Designing a nanobody against a Cupriavidus PAAR protein

A lysine stands out on this target, a PAAR domain-containing protein from Cupriavidus: it places a positive charge in a loop where its neighbors include two methionines and a phenylalanine. The binder is a nanobody. All structures and binding outcomes here are computed, not measured.

Target: MKSPIRLGDALEYGGQVTSASPTMKFMSRPLARKGDSALCARHGSTTIAEGNGAFPDQDGRPVAMHHHRCACGCRLISSLQNVHIA

Starting nanobody: QVQLVESGGGLVQAGGSLRLSCAASRSGSGFYYMGWYRQAPGKQRELVADILGDILTGYADSVKGRFTIARDNAKNTAYLQMNSLKPEDTAVYYCNANENGNIDDDLWGQGTQVTVSS

Here is the predicted structure of the unmutated complex.
Amino acid sequence: MKSPIRLGDALEYGGQVTSASPTMKFMSRPLARKGDSALCARHGSTTIAEGNGAFPDQDGRPVAMHHHRCACGCRLISSLQNVHIA
Amino acid sequence: QVQLVESGGGLVQAGGSLRLSCAASRSGSGFYYMGWYRQAPGKQRELVADILGDILTGYADSVKGRFTIARDNAKNTAYLQMNSLKPEDTAVYYCNANENGNIDDDLWGQGTQVTVSS
């Protein structure tokens, strides 16, 4: 059970997700997907490398979840850690 | 075009309950995103609760434990059950829906007034 990643969510050593779905939102912020961009404080520009294949957006791109990794190896930290997937 | 129609608002005593409904004017279309927002006089519109597919539900901190969002996909309808109402819940409540997550399909209802008297 893991919360989704949204635009502006943090990376584990600093930085933030910088792109997300143009259309899919939850709790007022767009959902981030595998392939979206991020800026890592340690590694600079990177992309989200993982997503939940059981939770695609409307284009079939997997939504990124808490602790999924960017291409630089750093993990994503969801701001919605208390939200439950029903 | 599809329209959203809110209903179920009204005047209620503090501690009471209301159930809001948001129905699409055209049956058969599914909305992947449905949400309830509210705006009190002099304040910005704020998210109250939303639901994404059959997967995620979320609530503003001010309503957690008192409000419940649900949907009936067969009727293309979202519901907001509001319990233990407080005067601070007084606002116009708006339904928002998005059919396929496409921003061009982002729809808003006209709003329904909820007034909670002390």

Numbering runs sequentially along each chain, not by an antibody scheme. At the start, the binder's Y33, N96 and D106 surround that lysine, K25. Its L52, I55 and L56 cover a hydrophobic patch that includes the target's F26 and F55. Each round makes substitutions in the incumbent, the best design so far.

How does G to E at position 58, in the binder's CDR2, stack up against the starting design? Far behind it in predicted binding. G58 only grazes the target's F26 and M27, and with glutamate no reliable binding pose emerges. A charged side chain probably fits poorly beside these nonpolar residues, or the backbone may need glycine's flexibility.

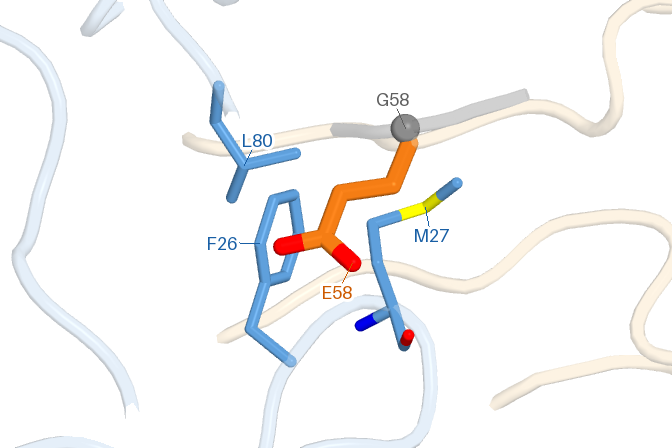
G to E at position 58, laid onto the earlier pose, with the old residue gray, the new one orange and the target's F26, M27 and L80 blue. Here and below, any dashes link polar atoms that lie close in one sampled model; the text goes by what most predictions agree on, which may be fewer bonds.

Does T to F at position 57, in CDR2, cost affinity? No, predicted affinity is preserved. The threonine brushes the target's F26 and V83, whereas the phenylalanine rests against H84 and A86 and forms a backbone hydrogen bond with H84. The added contact brings no clear benefit, and T57 stays.

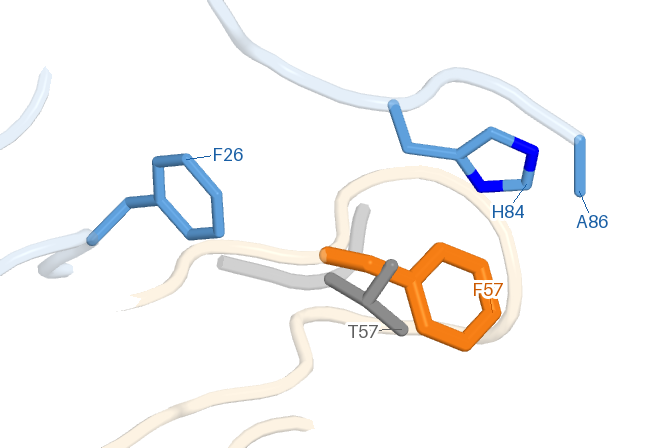
T to F at position 57, with the target's F26, H84 and A86.

If we swap in E to P at position 99, in CDR3, does the binder hold on any differently? Yes, it is predicted to hold on better, and this variant becomes the incumbent. Neither residue makes steady contact with the target, so direct contacts do not explain the gain. Proline restricts the backbone and may steady the loop in a useful shape, although removing a negative charge could also matter.

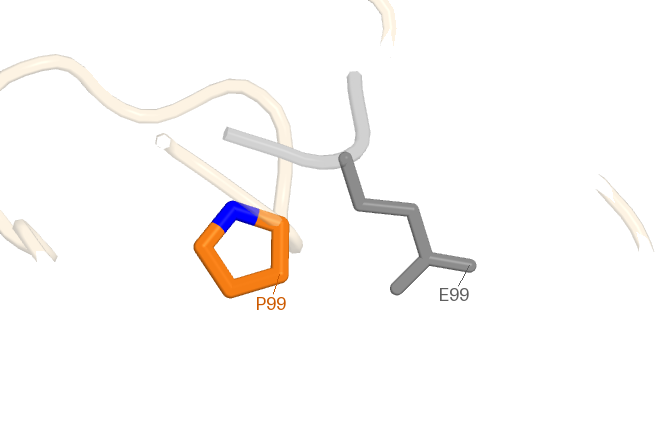
E to P at position 99, with no target residue near enough to be drawn.

How does N to Q at position 98, in CDR3, compare with the incumbent? The two are roughly level in predicted binding. Glutamine's extra carbon turns a glancing contact with the target's K25 into real packing, but that is not enough to displace N98.

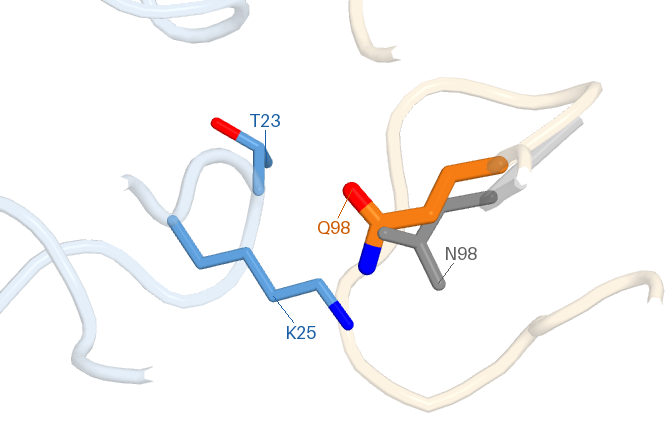
N to Q at position 98, with the target's T23 and K25.

Does Y to I at position 32, in CDR1, lose affinity? No, the computed affinity holds steady. The tyrosine lies against the target's M24, while the isoleucine meets Q58 instead. The aromatic ring therefore seems dispensable, but with nothing gained, Y32 remains.

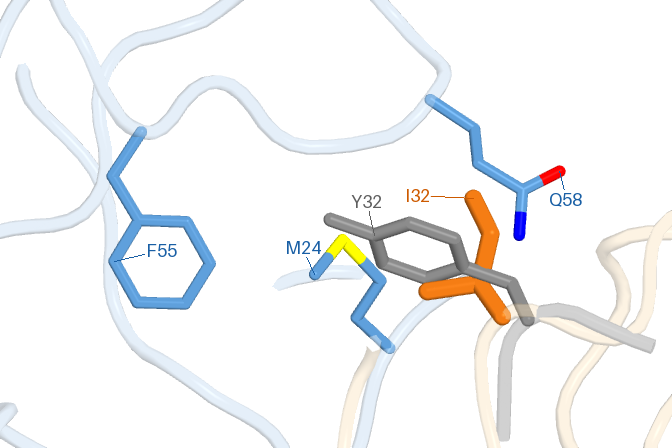
Y to I at position 32, with the target's M24, F55 and Q58.

With G in place of I at position 103, in CDR3, does the binder's grip change? Yes, it loses hold in the prediction. In the incumbent, I103 nestles among the target's P22, T23, M24, K25 and P30, and its backbone forms a hydrogen bond with that of P22. Glycine keeps only a faint touch on T23. The hydrophobic side chain probably both fills this spot and positions the backbone for bonding.

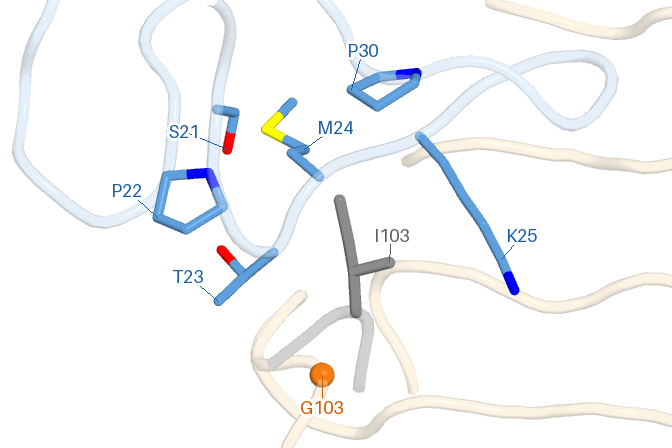
I to G at position 103, with the target's S21 through K25 and P30.

How does a pair of substitutions, D to F at position 54 in CDR2 and I to Y at position 103 in CDR3, stack up? Behind the incumbent in predicted binding. Position 54 skims the target's A86 either way. The tyrosine packs only against T23 and loses the bond to P22, though the binder's L52 gains contact with the target's L31 and its T57 bonds to H84. A ring too bulky for isoleucine's place is a plausible cause, but the two effects cannot be separated.

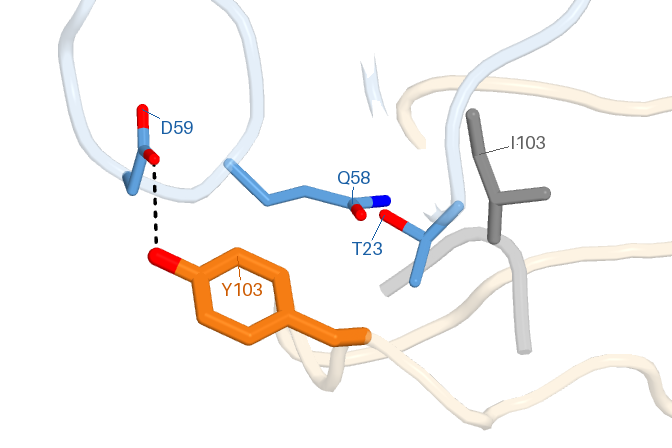
I to Y at position 103, with the old binder laid onto the new pose and the target's T23, Q58 and D59.

Is affinity lost with T to V at position 57, in CDR2? No, it is predicted to be preserved. Threonine's light contacts with the target's F26, V83 and H84 give way to packing against A86 and a backbone hydrogen bond with H84. Phenylalanine makes the same bond, which suggests that side chain identity matters little here. T57 is kept.

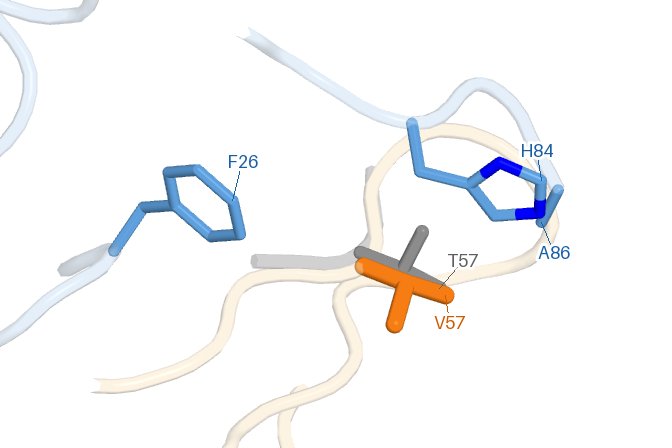
T to V at position 57, with the target's F26, H84 and A86.

If we swap in L to Y at position 56, in CDR2, is the hold any different? Not really; the predicted hold is much as before, so L56 stays. Leucine sits against the target's P4, F26, F55 and I85. Tyrosine gives up F55 but reaches K2, packing against it and bonding to its backbone. Elsewhere, the binder loses its L52 contact with M24, its I103 packing against P22 and its D106 salt bridge to K25, so gains and losses may cancel.

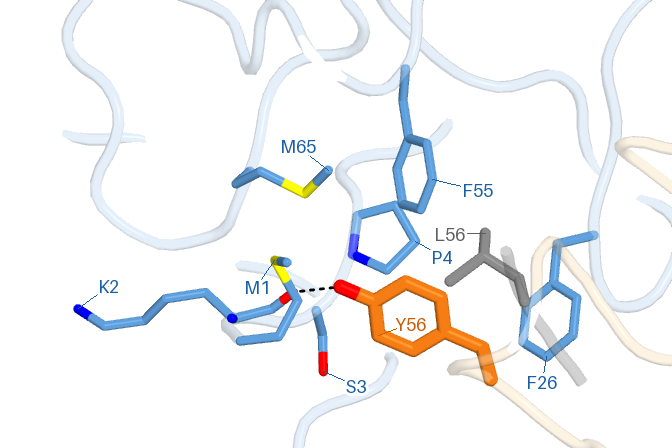
L to Y at position 56, with target residues including K2, P4, F26 and F55.

Where do I to L at position 55, in CDR2, and N to R at position 96, in CDR3, together leave the binder? Far behind the incumbent in predicted binding. Beforehand, I55 packs against the target's F55 and I85 and pairs its backbone with A86, while N96 forms a hydrogen bond to K25. Afterward, the binder cannot be placed with confidence. Arginine beside a lysine suggests charge repulsion, but the change in branching at position 55 may also contribute.

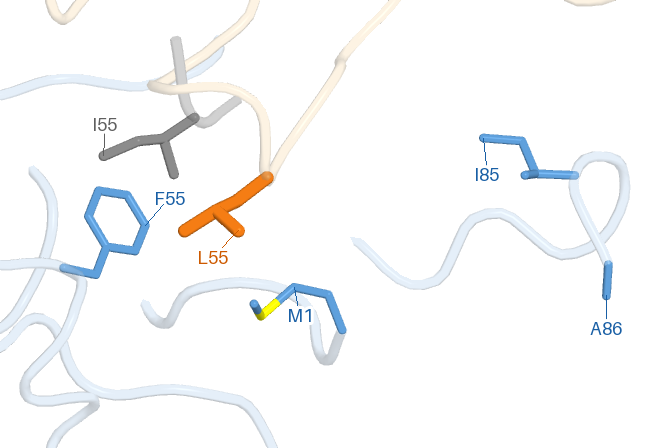
I to L at position 55, with the target's M1, F55, I85 and A86.

Does combining G to R at position 53, in CDR2, with N to I at position 98, in CDR3, cost affinity? No, it gains predicted affinity, and both substitutions pass into the new incumbent. Where glycine has no steady contact, arginine lies along the target's M24 and bonds to the backbone of P56. Isoleucine firms up asparagine's slight contact with K25, a reasonable match for lysine's hydrocarbon stem. The binder's Y32 also meets Q58, and its L52 meets L31. Neither substitution can be credited alone.

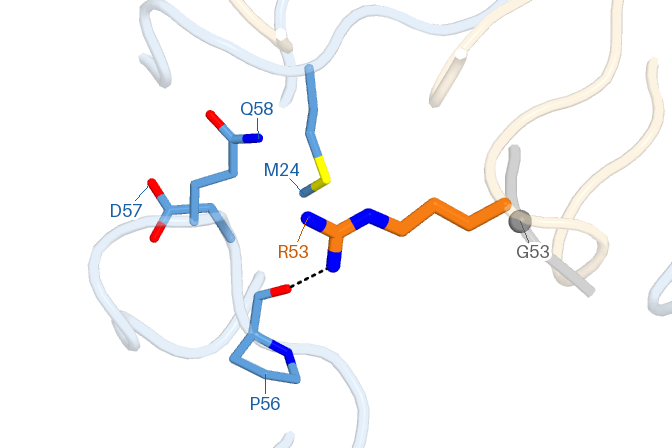
G to R at position 53, with the target's M24, P56, D57 and Q58.

Does the binder hold on differently with I to P at position 103, in CDR3? Yes, its predicted hold weakens. Proline touches the target's T23 and Q58, abandoning most of isoleucine's packing and the bond to P22. Proline has no backbone NH to donate, which may explain the missing bond. New contacts from the binder's Y32, R53 and P99 to the target's M24, F55 and Q58, respectively, do not make up the difference.

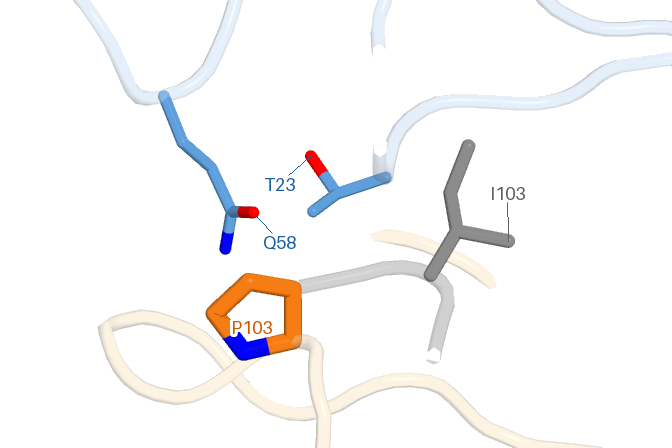
I to P at position 103, with the old binder laid onto the new pose and the target's T23 and Q58.

How does I to L at position 103 measure up? Roughly level with the incumbent in the prediction. Leucine reproduces isoleucine's packing from the target's P22 through K25 and against P30, along with the backbone bond. This spot appears to want a medium-sized aliphatic side chain, with some freedom in its branching. I103 remains.

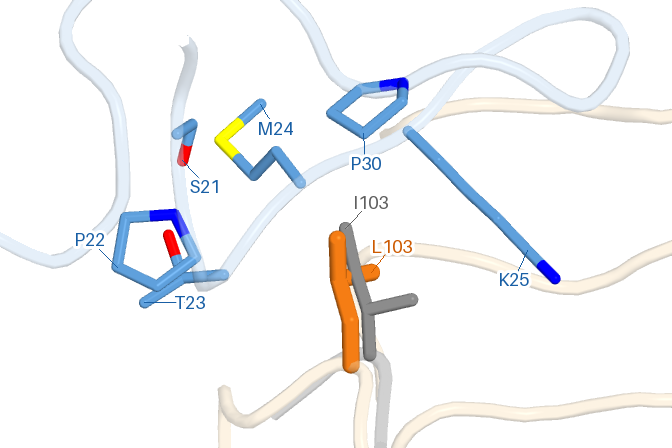
I to L at position 103, with the target's S21 through K25 and P30.

Does G to N at position 101, in CDR3, give up affinity? Yes, predicted affinity is lost. Glycine grazes the target's P22, T23 and Q58, and asparagine only Q58. The binder gains contacts from Y32 to M24, P99 to Q58 and N102 to D59, but its I103 lets go of P22 and T23. Glycine may permit a turn that keeps I103 seated.

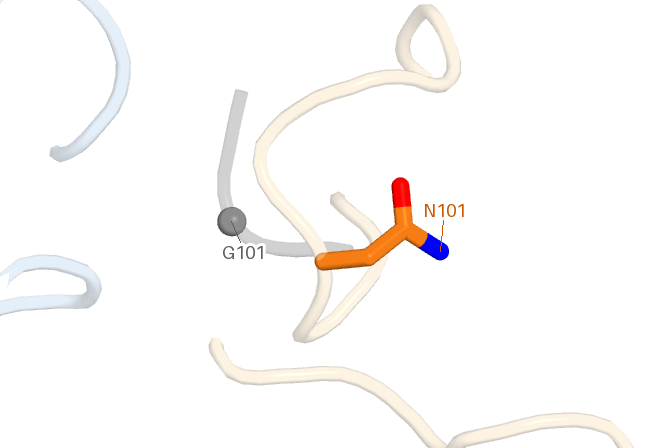
G to N at position 101, with the old binder laid onto the new pose and no target residue near enough to be drawn.

If we swap in D to Y at position 104, in CDR3, does the hold change? Yes, the modelled hold improves, making this the incumbent. Aspartate has no steady contact, and tyrosine only brushes the target's P30. The binder's framework residue Y37 gains a hydrogen bond to S28, while its L52 leaves L31. Such light direct contact suggests an indirect benefit, perhaps from a shift in the pose or the removal of a charge.

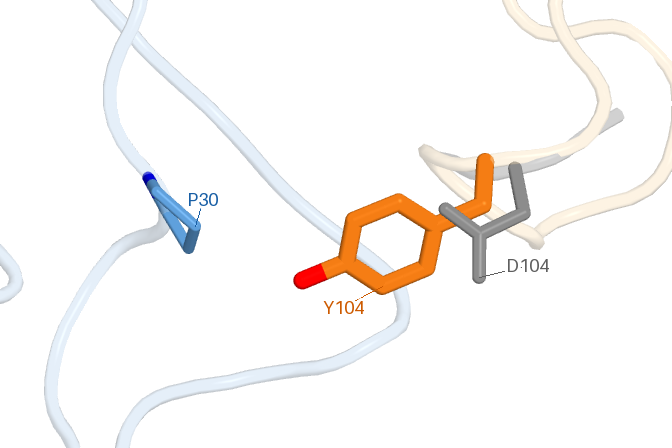
D to Y at position 104, with the target's P30.

How does I to P at position 103 stack up now that Y104 sits beside it? Behind the incumbent in predicted binding. Proline again trades isoleucine's broad packing and backbone bond for contact with the target's T23 and Q58. The binder's Y104 reaches P22, Y32 reaches M24 and L52 reaches L31, but its Y37 bond to S28 and D106 salt bridge to K25 disappear. The new neighbor does not rescue proline.

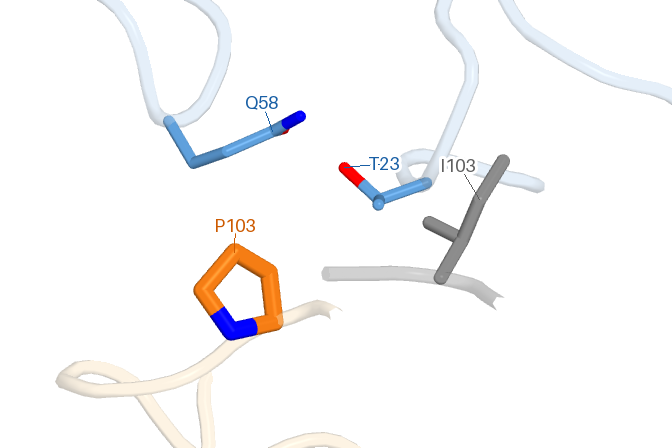
I to P at position 103 beside Y104, with the old binder laid onto the new pose and the target's T23 and Q58.

Does N to D at position 100, in CDR3, lose affinity? Yes, the predicted loss is large. Asparagine has no steady contact, and aspartate merely skims the target's Q58. Yet the binder's I103 detaches from P22 and its Y37 loses S28, while L52, P99 and Y104 pick up L31, Q58 and T23, respectively. Since the two side chains are similar in shape, the added negative charge may be what rearranges the loop.

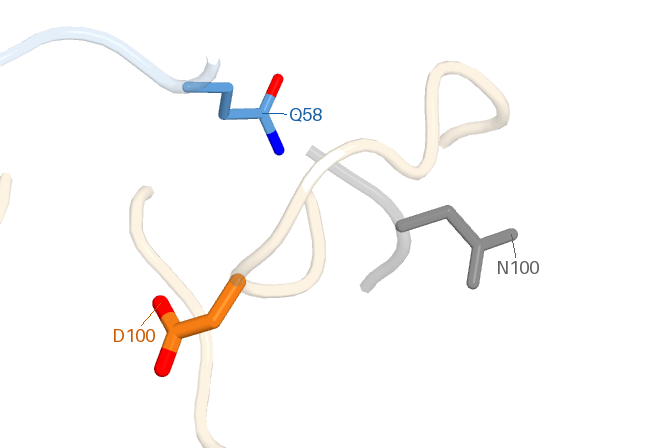
N to D at position 100, with the old binder laid onto the new pose and the target's Q58.

With W in place of I at position 98, in CDR3, does the binder hold on any differently? Yes, it is predicted to lose much of its hold. Both residues pack against the target's K25. With tryptophan, however, the binder's I103 loses M24 and its bond to P22, and Y37 loses S28, although Y32 gains M24 and L52 gains L31. The position accommodates asparagine, glutamine and isoleucine, so the large ring probably crowds the loop out of place.

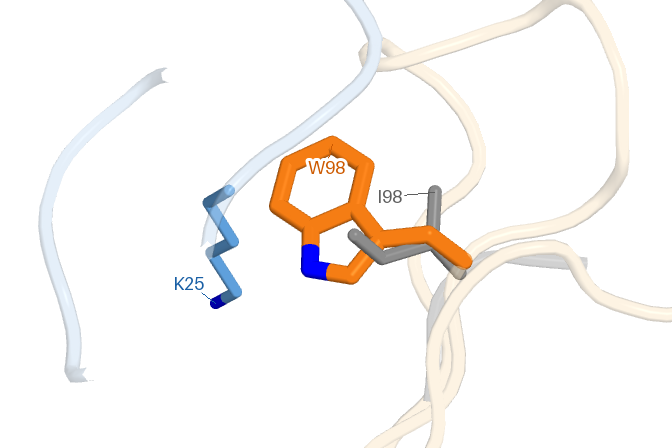
I to W at position 98, with the target's K25.

The best design overall carries G to R at position 53, N to I at position 98, E to P at position 99 and D to Y at position 104. Its predicted binding is far better than that of the starting design, and its interface is modelled with confidence, although the R53 contacts seen earlier are not among its steady ones.

Final nanobody: QVQLVESGGGLVQAGGSLRLSCAASRSGSGFYYMGWYRQAPGKQRELVADILRDILTGYADSVKGRFTIARDNAKNTAYLQMNSLKPEDTAVYYCNAIPNGNIYDDLWGQGTQVTVSS

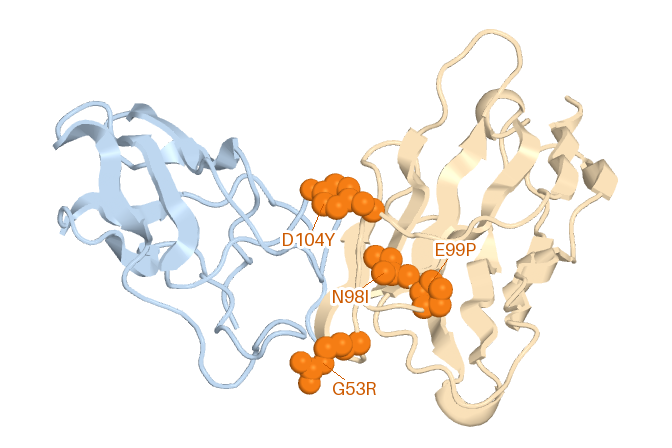
The final complex, with the target pale blue, the binder pale orange and the side chains that differ from the start as orange spheres.

For this target, the predictions favor a binder that surrounds K25 with complementary partners: packing from Y33 and I98, a hydrogen bond from N96 and a negative charge from D106. They favor isoleucine or leucine at binder position 103, seated among the target's P22 through K25 and P30, with its backbone bonded to P22. In CDR2, hydrophobic side chains at positions 52, 55 and 56 cover the patch around the target's F26 and F55, while D50 bonds to the backbone of M27 and positions 55 and 57 pair with the backbone at A86 and H84. Binder positions 32 and 57 allow some variety, and position 56 also accepts tyrosine.

The predictions also favor P99, N100, G101 and Y104 in CDR3, which touch the target little but may keep the loop seated. They weigh against glutamate at position 58, tryptophan at 98, aspartate at 100, asparagine at 101 and glycine or proline at 103. Arginine at 96 and tyrosine at 103 are suspect too, though each appears only alongside another substitution. New contacts are not favored when they come at the expense of the fit around the target's P22 through K25.